# Tracing side-chain changes in a nanobody against an NlpE domain protein

The target was an NlpE C-terminal OB domain-containing protein from Flavobacteriaceae.

Target sequence: MKKIVTLLLFIAFVSCKTDQGKPFTGGFVYYADAAVFQVGNAIHGVVLNDKVTEIANQAKAFQKEPTDMVQVEVLGELIPKGANEEGWPYKLKINKVISVTALAQNKNDVIKLGK

Starting nanobody, numbered sequentially: EVQLVESGGGLVQPGGSLRLSCAASGRTSRILAMAWYRQAPGKGRELVAGIFWIGATEYADSVKGRFTISRDNAKNTLYLQMNSLRPEDTAVYYCVANTNFRYLDPPFSLKAMDYWGQGTLVTVSS

A model of the two together, with the target as the first chain:
């Protein structure tokens, strides 16, 4: 009974957020004037907005170096780049930040170049 | 400081294959992206293929399906496997690295590449 009520509240909260785009979970880094978001083997640029600042502030707790990626869960939209625009094929516009945590451990040979 | 040393260039007949290697040394932990650029005689430099430090790759349209960029993190070595070579692939091939976070997007542009190898010549001719 109590577990069902708690679960329903959680599901209802998530449902109210689905109008803010699709869920994306992946690696994120913001430094200087640019940000990237990794979903699986794909890299997206990120539209710079106040949500990026929100993630960057939370990311500090998990970064040893300012260039370390963090794991994030967001709601957002993929926007193709313009015809004459340089950059990644898509940019993620982040509408809501769900979580920022330490980067989940993955296969080592994909993450680092050097050392 | 990063040092990049290419090898594997040479003369090959059309339809042949070559594998280029690039050994990186020095402050390699600062490398955000690596790429192969090429320059044919009398032409500008053009991106061939790039690899971002978290694994994503990009290819020039002219080489898609024929060339494969890869890396060996244990050896700090970047590779370019070039198959089905054509005379228009004749160029000096440069290993390049981006260590500057100002150029994280787009990481493979000419302005983003702050370290350059000396180049290795690939000649595709009968």
């Amino acid at each position: 009974m109590k577990k069902i009520v708690t679960l329903l509240l959680f599901i209802a909260f998530v449902s109210c957020k689905t109008d803010q785009g699709k869920p994306f979970t992946g690696g994120f880094v913001y430094y200087a004037d640019a940000a990237v978001f990794q979903v699986g083997n794909a890299i997206h640029g990120v539209v710079l907005n106040d949500k990026v600042t929100e993630i960057a502030n939370q990311a500090k707790a998990f970064q040893k170096e300012p260039t370390d990626m963090v794991q994030v869960e967001v709601l957002g939209e993929l926007i193709p780049k313009g015809a004459n625009e340089e950059g990644w094929p898509y940019k993620l516009k982040i509408n809501k930040v769900i979580s920022v945590t330490a980067l989940a451990q993955n296969k080592n040979d994909v993450i680092k170049l050097g050392k | 400081e990063v040092q990049l040393v290419e090898s594997g260039g040479g003369l090959v007949q059309p339809g042949g294959s070559l594998r280029l290697s690039c050994a990186a040394s020095g402050r390699t932990s600062r490398i955000l992206a690596m790429a192969w650029y090429r320059q044919a005689p009398g032409k500008g430099r053009e991106l061939v293929a790039g690899i971002f430090w978290i694994g994503a790759t990009e290819y020039a349209d002219s080489v898609k399906g024929r060339f494969t960029i890869s890396r060996d993190n244990a050896k700090n070595t970047l590779y370019l496997q070039m198959n089905s070579l054509r005379p228009e692939d004749t160029a000096v091939y440069y290993c390049v690295a981006n260590t500057n976070f100002r150029y994280l997007d787009p990481p493979f542009s000419l302005k983003a590449m702050d370290y350059w190898g000396q180049g290795t010549l690939v000649t595709v001719s009968s």

All structures and binding effects here, however plausible, were computed rather than measured.

## 1. W53F and P106M

The first variant changed binder Trp53 in CDR2 and Pro106 in CDR3, whose contacts were unknown because the starting nanobody could not be placed reliably. Swapped in together, the substitutions greatly boosted predicted binding, and this became the parent sequence. Phe53 formed a backbone-to-backbone hydrogen bond with target Ile111, and Met106 rested against target Glu86. A smaller ring or a freer backbone may have let the loops settle.

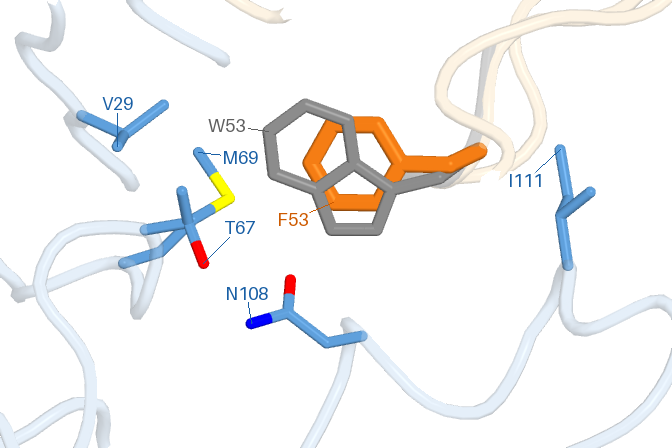
W53F near target Thr67, Met69 and Ile111, with the old side chain gray, the new one orange and target residues blue. These views use one predicted model apiece and draw its polar contacts as dashes; the text goes by what most predictions agree on, which may be fewer bonds.

## 2. F53S and D105N

Binder Phe53 had its backbone bond to target Ile111, while Asp105 in CDR3 touched target Ala34 and shared a backbone hydrogen bond with Trp88. The model indicated a much weaker interface. The binder shifted, both bonds disappeared, and Ser53 only grazed target Leu113 and Gly114. Either old side chain may have helped position the backbone.

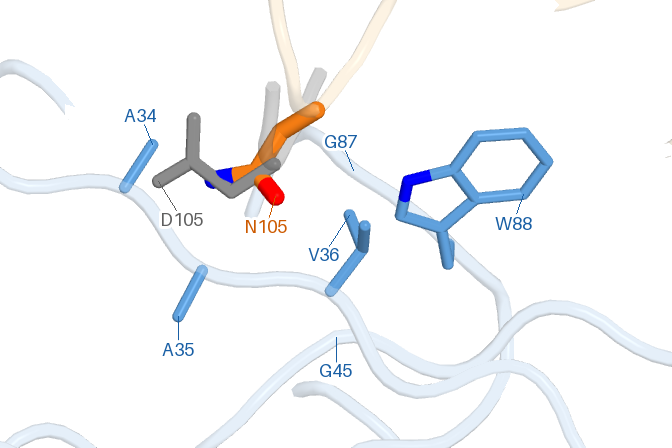
D105N beside target Ala34, Val36 and Trp88.

## 3. F101L

Binder Phe101, in CDR3, lay against target Tyr31 and Thr67. The predicted effect of leucine here was unfavorable. Leu101 kept Tyr31 but lost Thr67, suggesting that the broad ring spanned a surface leucine could not cover.

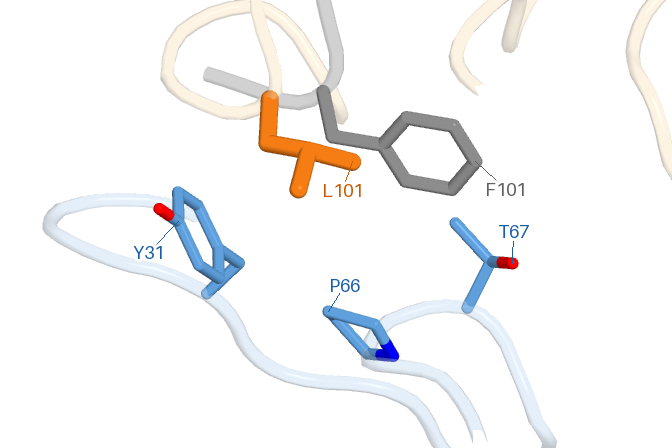
F101L beside target Tyr31, Pro66 and Thr67.

## 4. F52I and F108G

Binder Phe52, in CDR2, contacted target Val36, Ile43 and Trp88, and Phe108 in CDR3 met the same tryptophan. The computed consequence for complex formation was a large loss. In a shifted pose, Ile52 retained only Ile43, and Gly108 made no lasting contact. Removing both rings probably stripped away hydrophobic packing around Trp88.

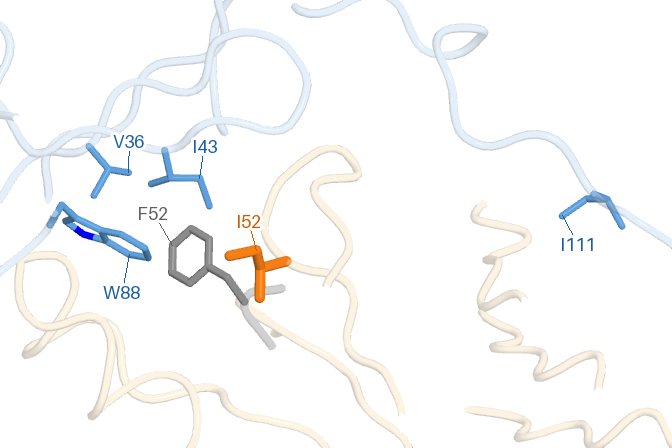
F52I among target Val36, Ile43 and Trp88.

## 5. L104M and S109Y

In CDR3, binder Leu104 touched target Val29, Ala34 and Val36, and binder Ser109 hydrogen-bonded to target Glu86. Introduced into the parent sequence, the pair severely impaired predicted binding. Met104 additionally reached target Tyr30, Tyr31 and Ala35, while Tyr109 leaned on Glu86 without the hydrogen bond. The lost bond or methionine's flexibility may have outweighed the wider contact.

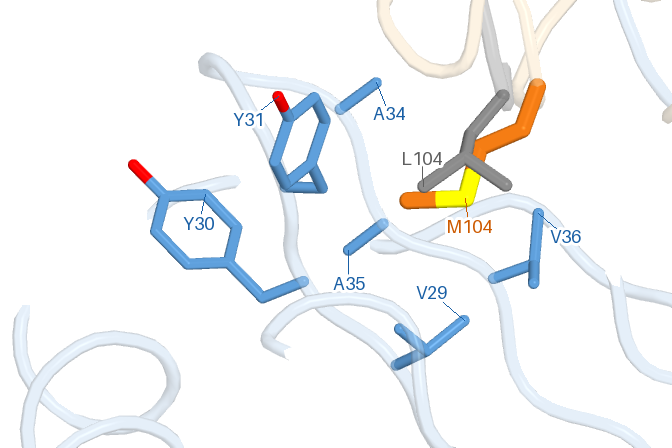
L104M near target Val29, Tyr31, Ala34 and Val36.

## 6. T28M and G55M

Binder Thr28, in CDR1, hydrogen-bonded to the backbone of target Leu113 and Gly114, while Gly55 in CDR2 brushed target Ile111. The model left the interface about as strong as before, and the parent sequence stayed. Met28 made a backbone bond with target Leu113 and touched Lys115, and Met55 reached target Asn108. However, the pose moved and binder Ile54 lost its packing, so gains and losses may have cancelled.

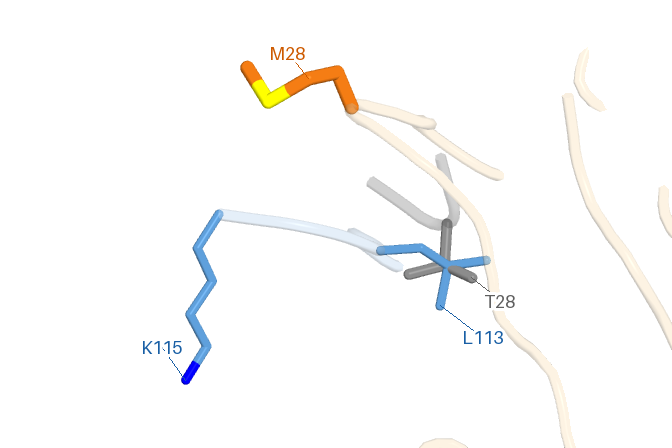
T28M near target Leu113 and Lys115, with the old binder laid onto the new pose.

## 7. I54N

Binder Ile54, in CDR2, nestled against target Gln38, Ile43 and Met69. Asparagine's effect was computed to be unfavorable for binding. Asn54 kept Gln38 and Ile43 but lost Met69, and its polar amide probably suited this largely hydrophobic patch less well.

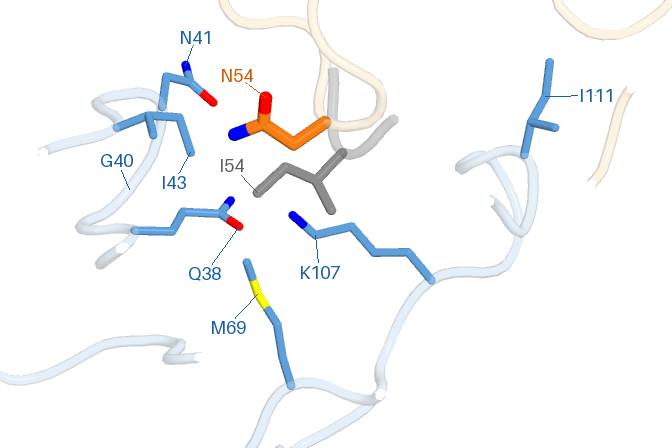
I54N among target Gln38, Ile43 and Met69.

## 8. F53Q and I54Q

Glutamines replaced binder Phe53, bonded to target Ile111, and Ile54, on the target's Gln38, Ile43 and Met69 patch. For complex formation, the prediction was a large loss. Gln53 made only glancing contact, and Gln54 left Ile43 despite gaining a backbone hydrogen bond to Gln38. The pose shifted and binder Phe108 and Ser109 lost their partners, suggesting that a more polar CDR2 also unsettled CDR3.

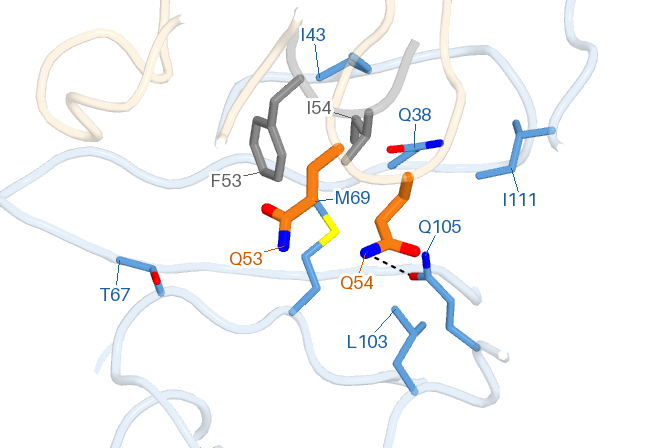
I54Q and F53Q near target Gln38, Ile43, Met69 and Ile111.

## 9. I54N and M106F

This variant changed binder Ile54 on the same patch, together with Met106, which touched target Glu86. Placed in the parent sequence, the substitutions reduced predicted binding. Asn54 bonded to the backbone of target Asn41 but again lost Met69, while Phe106 covered target Glu86 and Gly87. Phenylalanine apparently did not offset the cost seen with I54N alone.

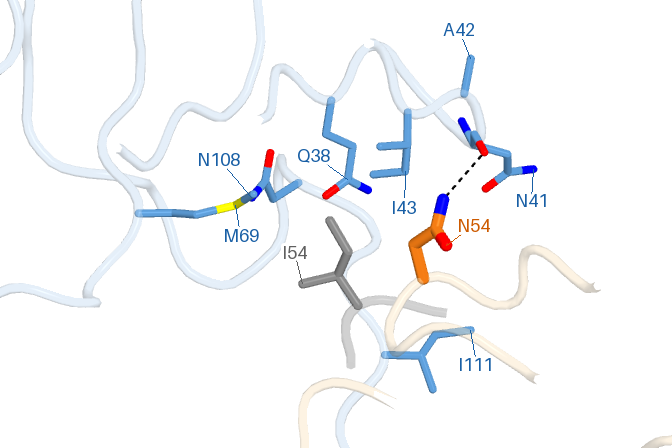
I54N beside target Gln38, Asn41, Ile43 and Met69.

## 10. F52I and F101N

Binder Phe52 engaged target Val36, Ile43 and Trp88, and binder Phe101 engaged target Tyr31 and Thr67. According to the model, replacing both greatly weakened the interface. No reliable pose emerged, so contacts could not explain the result, though losing an aromatic anchor from each loop was a plausible cause.

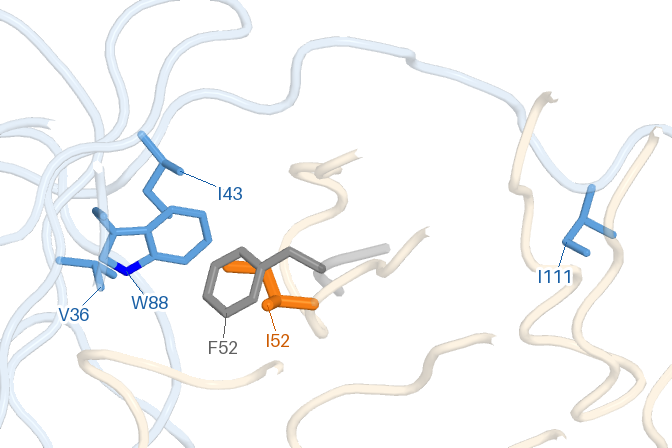
F52I with target Val36, Ile43, Trp88 and Ile111.

## 11. L32V and I54L

Binder Leu32, in CDR1, had no consistent target contact, whereas Ile54 met target Gln38, Ile43 and Met69. The predicted effect was favorable, and this variant became the parent sequence. Leu54 kept those partners and added a backbone hydrogen bond to Gln38, and binder Arg71 reached target Leu113. Leucine's different branching may have improved the fit, although an indirect contribution from Val32, still without steady contact, remained possible.

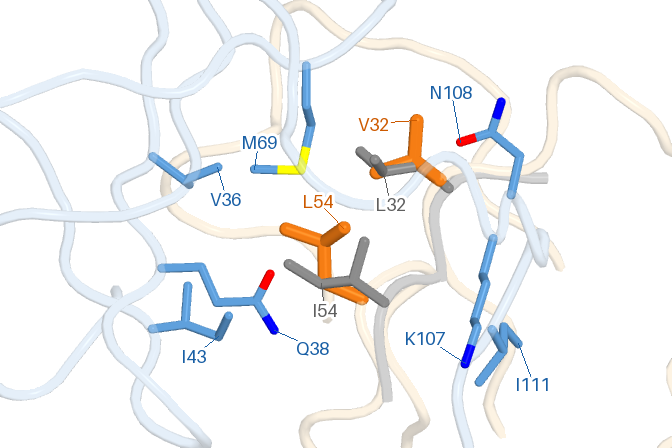
I54L and L32V with target Gln38, Ile43 and Met69.

## 12. S109L

The hydrogen bond to target Glu86 came from binder Ser109. Leucine's modelled consequence for complex formation was a loss. Leu109 found no stable partner, presumably because a hydrocarbon side chain cannot donate a hydrogen bond to a carboxylate.

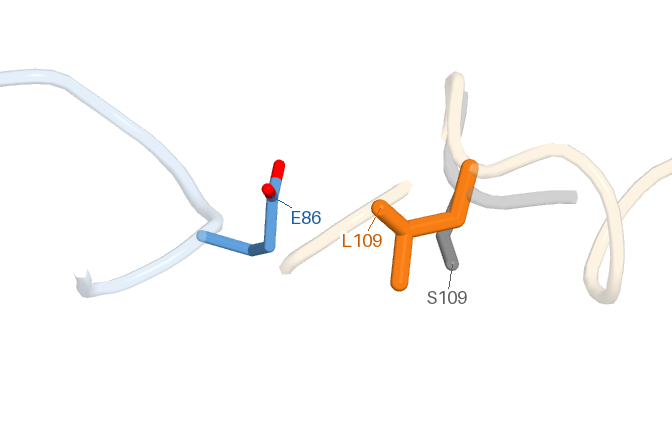
S109L beside target Glu86.

## 13. E58N

Binder Glu58, in CDR2, made no persistent contact with the target. Swapped into the parent sequence, E58N did not appreciably alter predicted binding and was not kept. Asn58 was similarly unengaged, which probably explained why removing the charge mattered little.

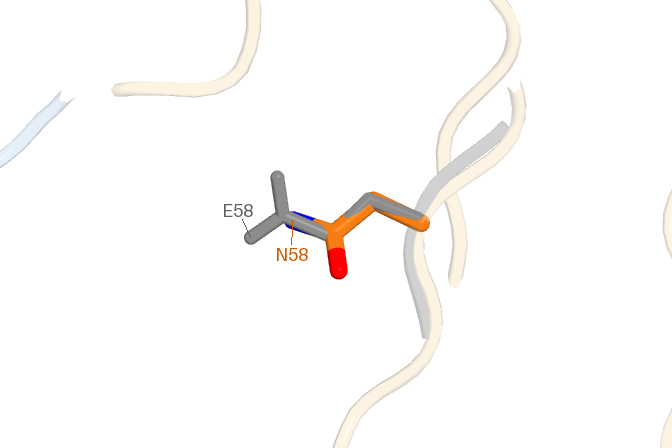
E58N, with no target residue close enough to be drawn.

## 14. L54Y and R102Y

Binder Leu54 sat against target Gln38, Ile43 and Met69, while Arg102 in CDR3 skimmed target Tyr31, Ala32 and Ala34. The model reported a far weaker interface. Tyr54 kept Met69 but traded Gln38 and Ile43 for target Val110, and Tyr102 touched Ala32. Binder Leu104 also lost target Val29 and Val36, so one or both rings may have been too bulky for a close fit.

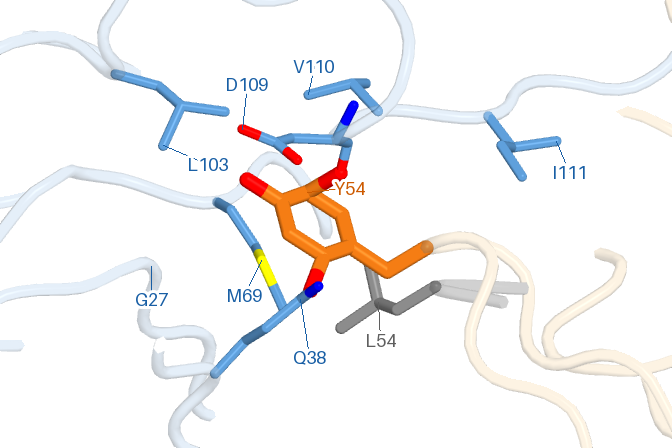
L54Y near target Gln38, Met69 and Val110.

## 15. L104I

Binder Leu104 contacted target Val29, Ala34 and Val36, with a backbone hydrogen bond to Trp88. Isoleucine's computed effect was favorable for binding, making this the new parent sequence. Ile104 kept the bond and exchanged Val29 for target Ala35, while binder Phe101 picked up Val29. Branching nearer the backbone probably fitted this target strand better.

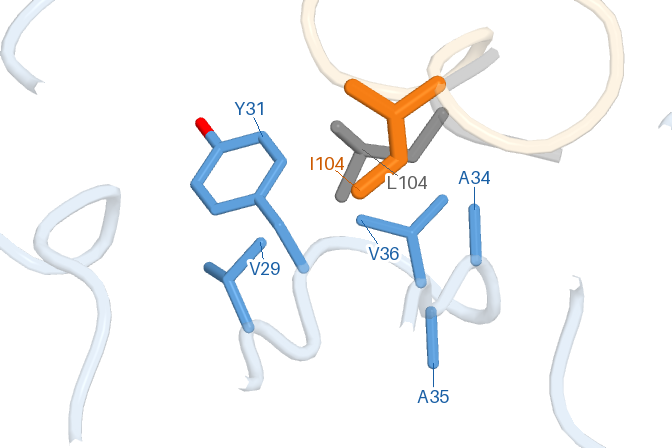
L104I beside target Val29, Ala34, Ala35 and Val36.

## 16. I104W

Binder Ile104 lay along target Ala34, Ala35 and Val36. With tryptophan there, predicted complex formation suffered a large loss. Trp104 reached target Val29, Tyr31 and Thr67 and bonded to the Ala34 backbone, but left Ala35 and Val36. Binder Phe101 lost Val29, suggesting that the large indole crowded its neighbor.

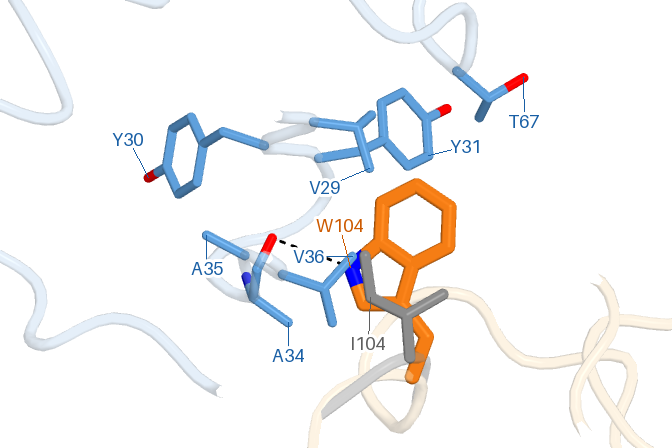
I104W among target Val29, Tyr31, Ala34 and Thr67.

## 17. D105R

In this parent sequence, binder Asp105 touched only target Ala34. Swapping in arginine sharply impaired predicted binding. Arg105 gained a backbone hydrogen bond to target Trp88 but left Ala34, while binder Phe108 lost Trp88 and binder Ser109 lost its bond to target Glu86. The longer, oppositely charged side chain may have distorted CDR3.

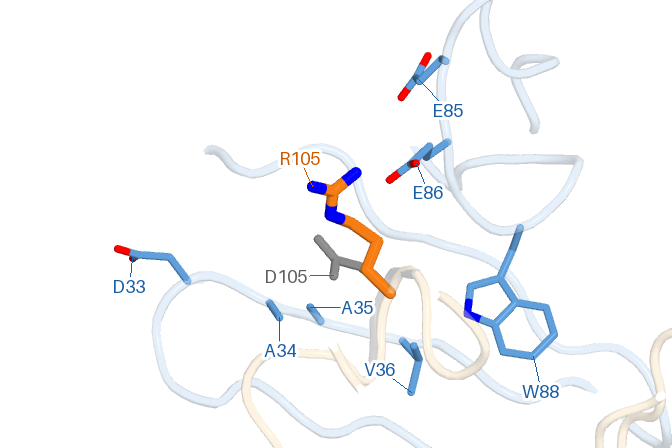
D105R near target Ala34, Glu86 and Trp88.

## What the target wants from a binder

Variant 15 was the best overall, carrying L32V, W53F, I54L, L104I and P106M. It had a confidently modelled interface and far better predicted binding than the start.

Final sequence: EVQLVESGGGLVQPGGSLRLSCAASGRTSRIVAMAWYRQAPGKGRELVAGIFFLGATEYADSVKGRFTISRDNAKNTLYLQMNSLRPEDTAVYYCVANTNFRYIDMPFSLKAMDYWGQGTLVTVSS

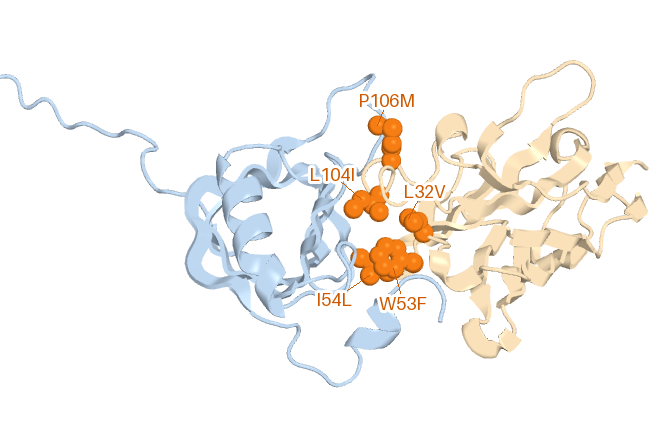
The final complex, with the target pale blue, the binder pale orange and side chains differing from the start as orange spheres.

The predictions favored a largely hydrophobic interface carried by CDR2 and CDR3. They preferred aromatic rings at binder position 101, over target Val29, Tyr31 and Thr67, and probably at 52 and 108, around target Trp88, though those two were changed only in pairs. Medium-sized branched side chains fared best at binder 54, with leucine against target Gln38, Ile43 and Met69, and at 104, with isoleucine along target Ala34 to Val36.

They also favored a small hydrogen-bond donor at binder 109 for target Glu86, aspartate at 105, and the jointly introduced Phe53 and Met106, which finished against target Leu113 and Glu86 respectively. They argued against removing the aromatic anchors, placing polar residues at 54, or adding bulk at 104, 105 or 109, even when it brought new contacts.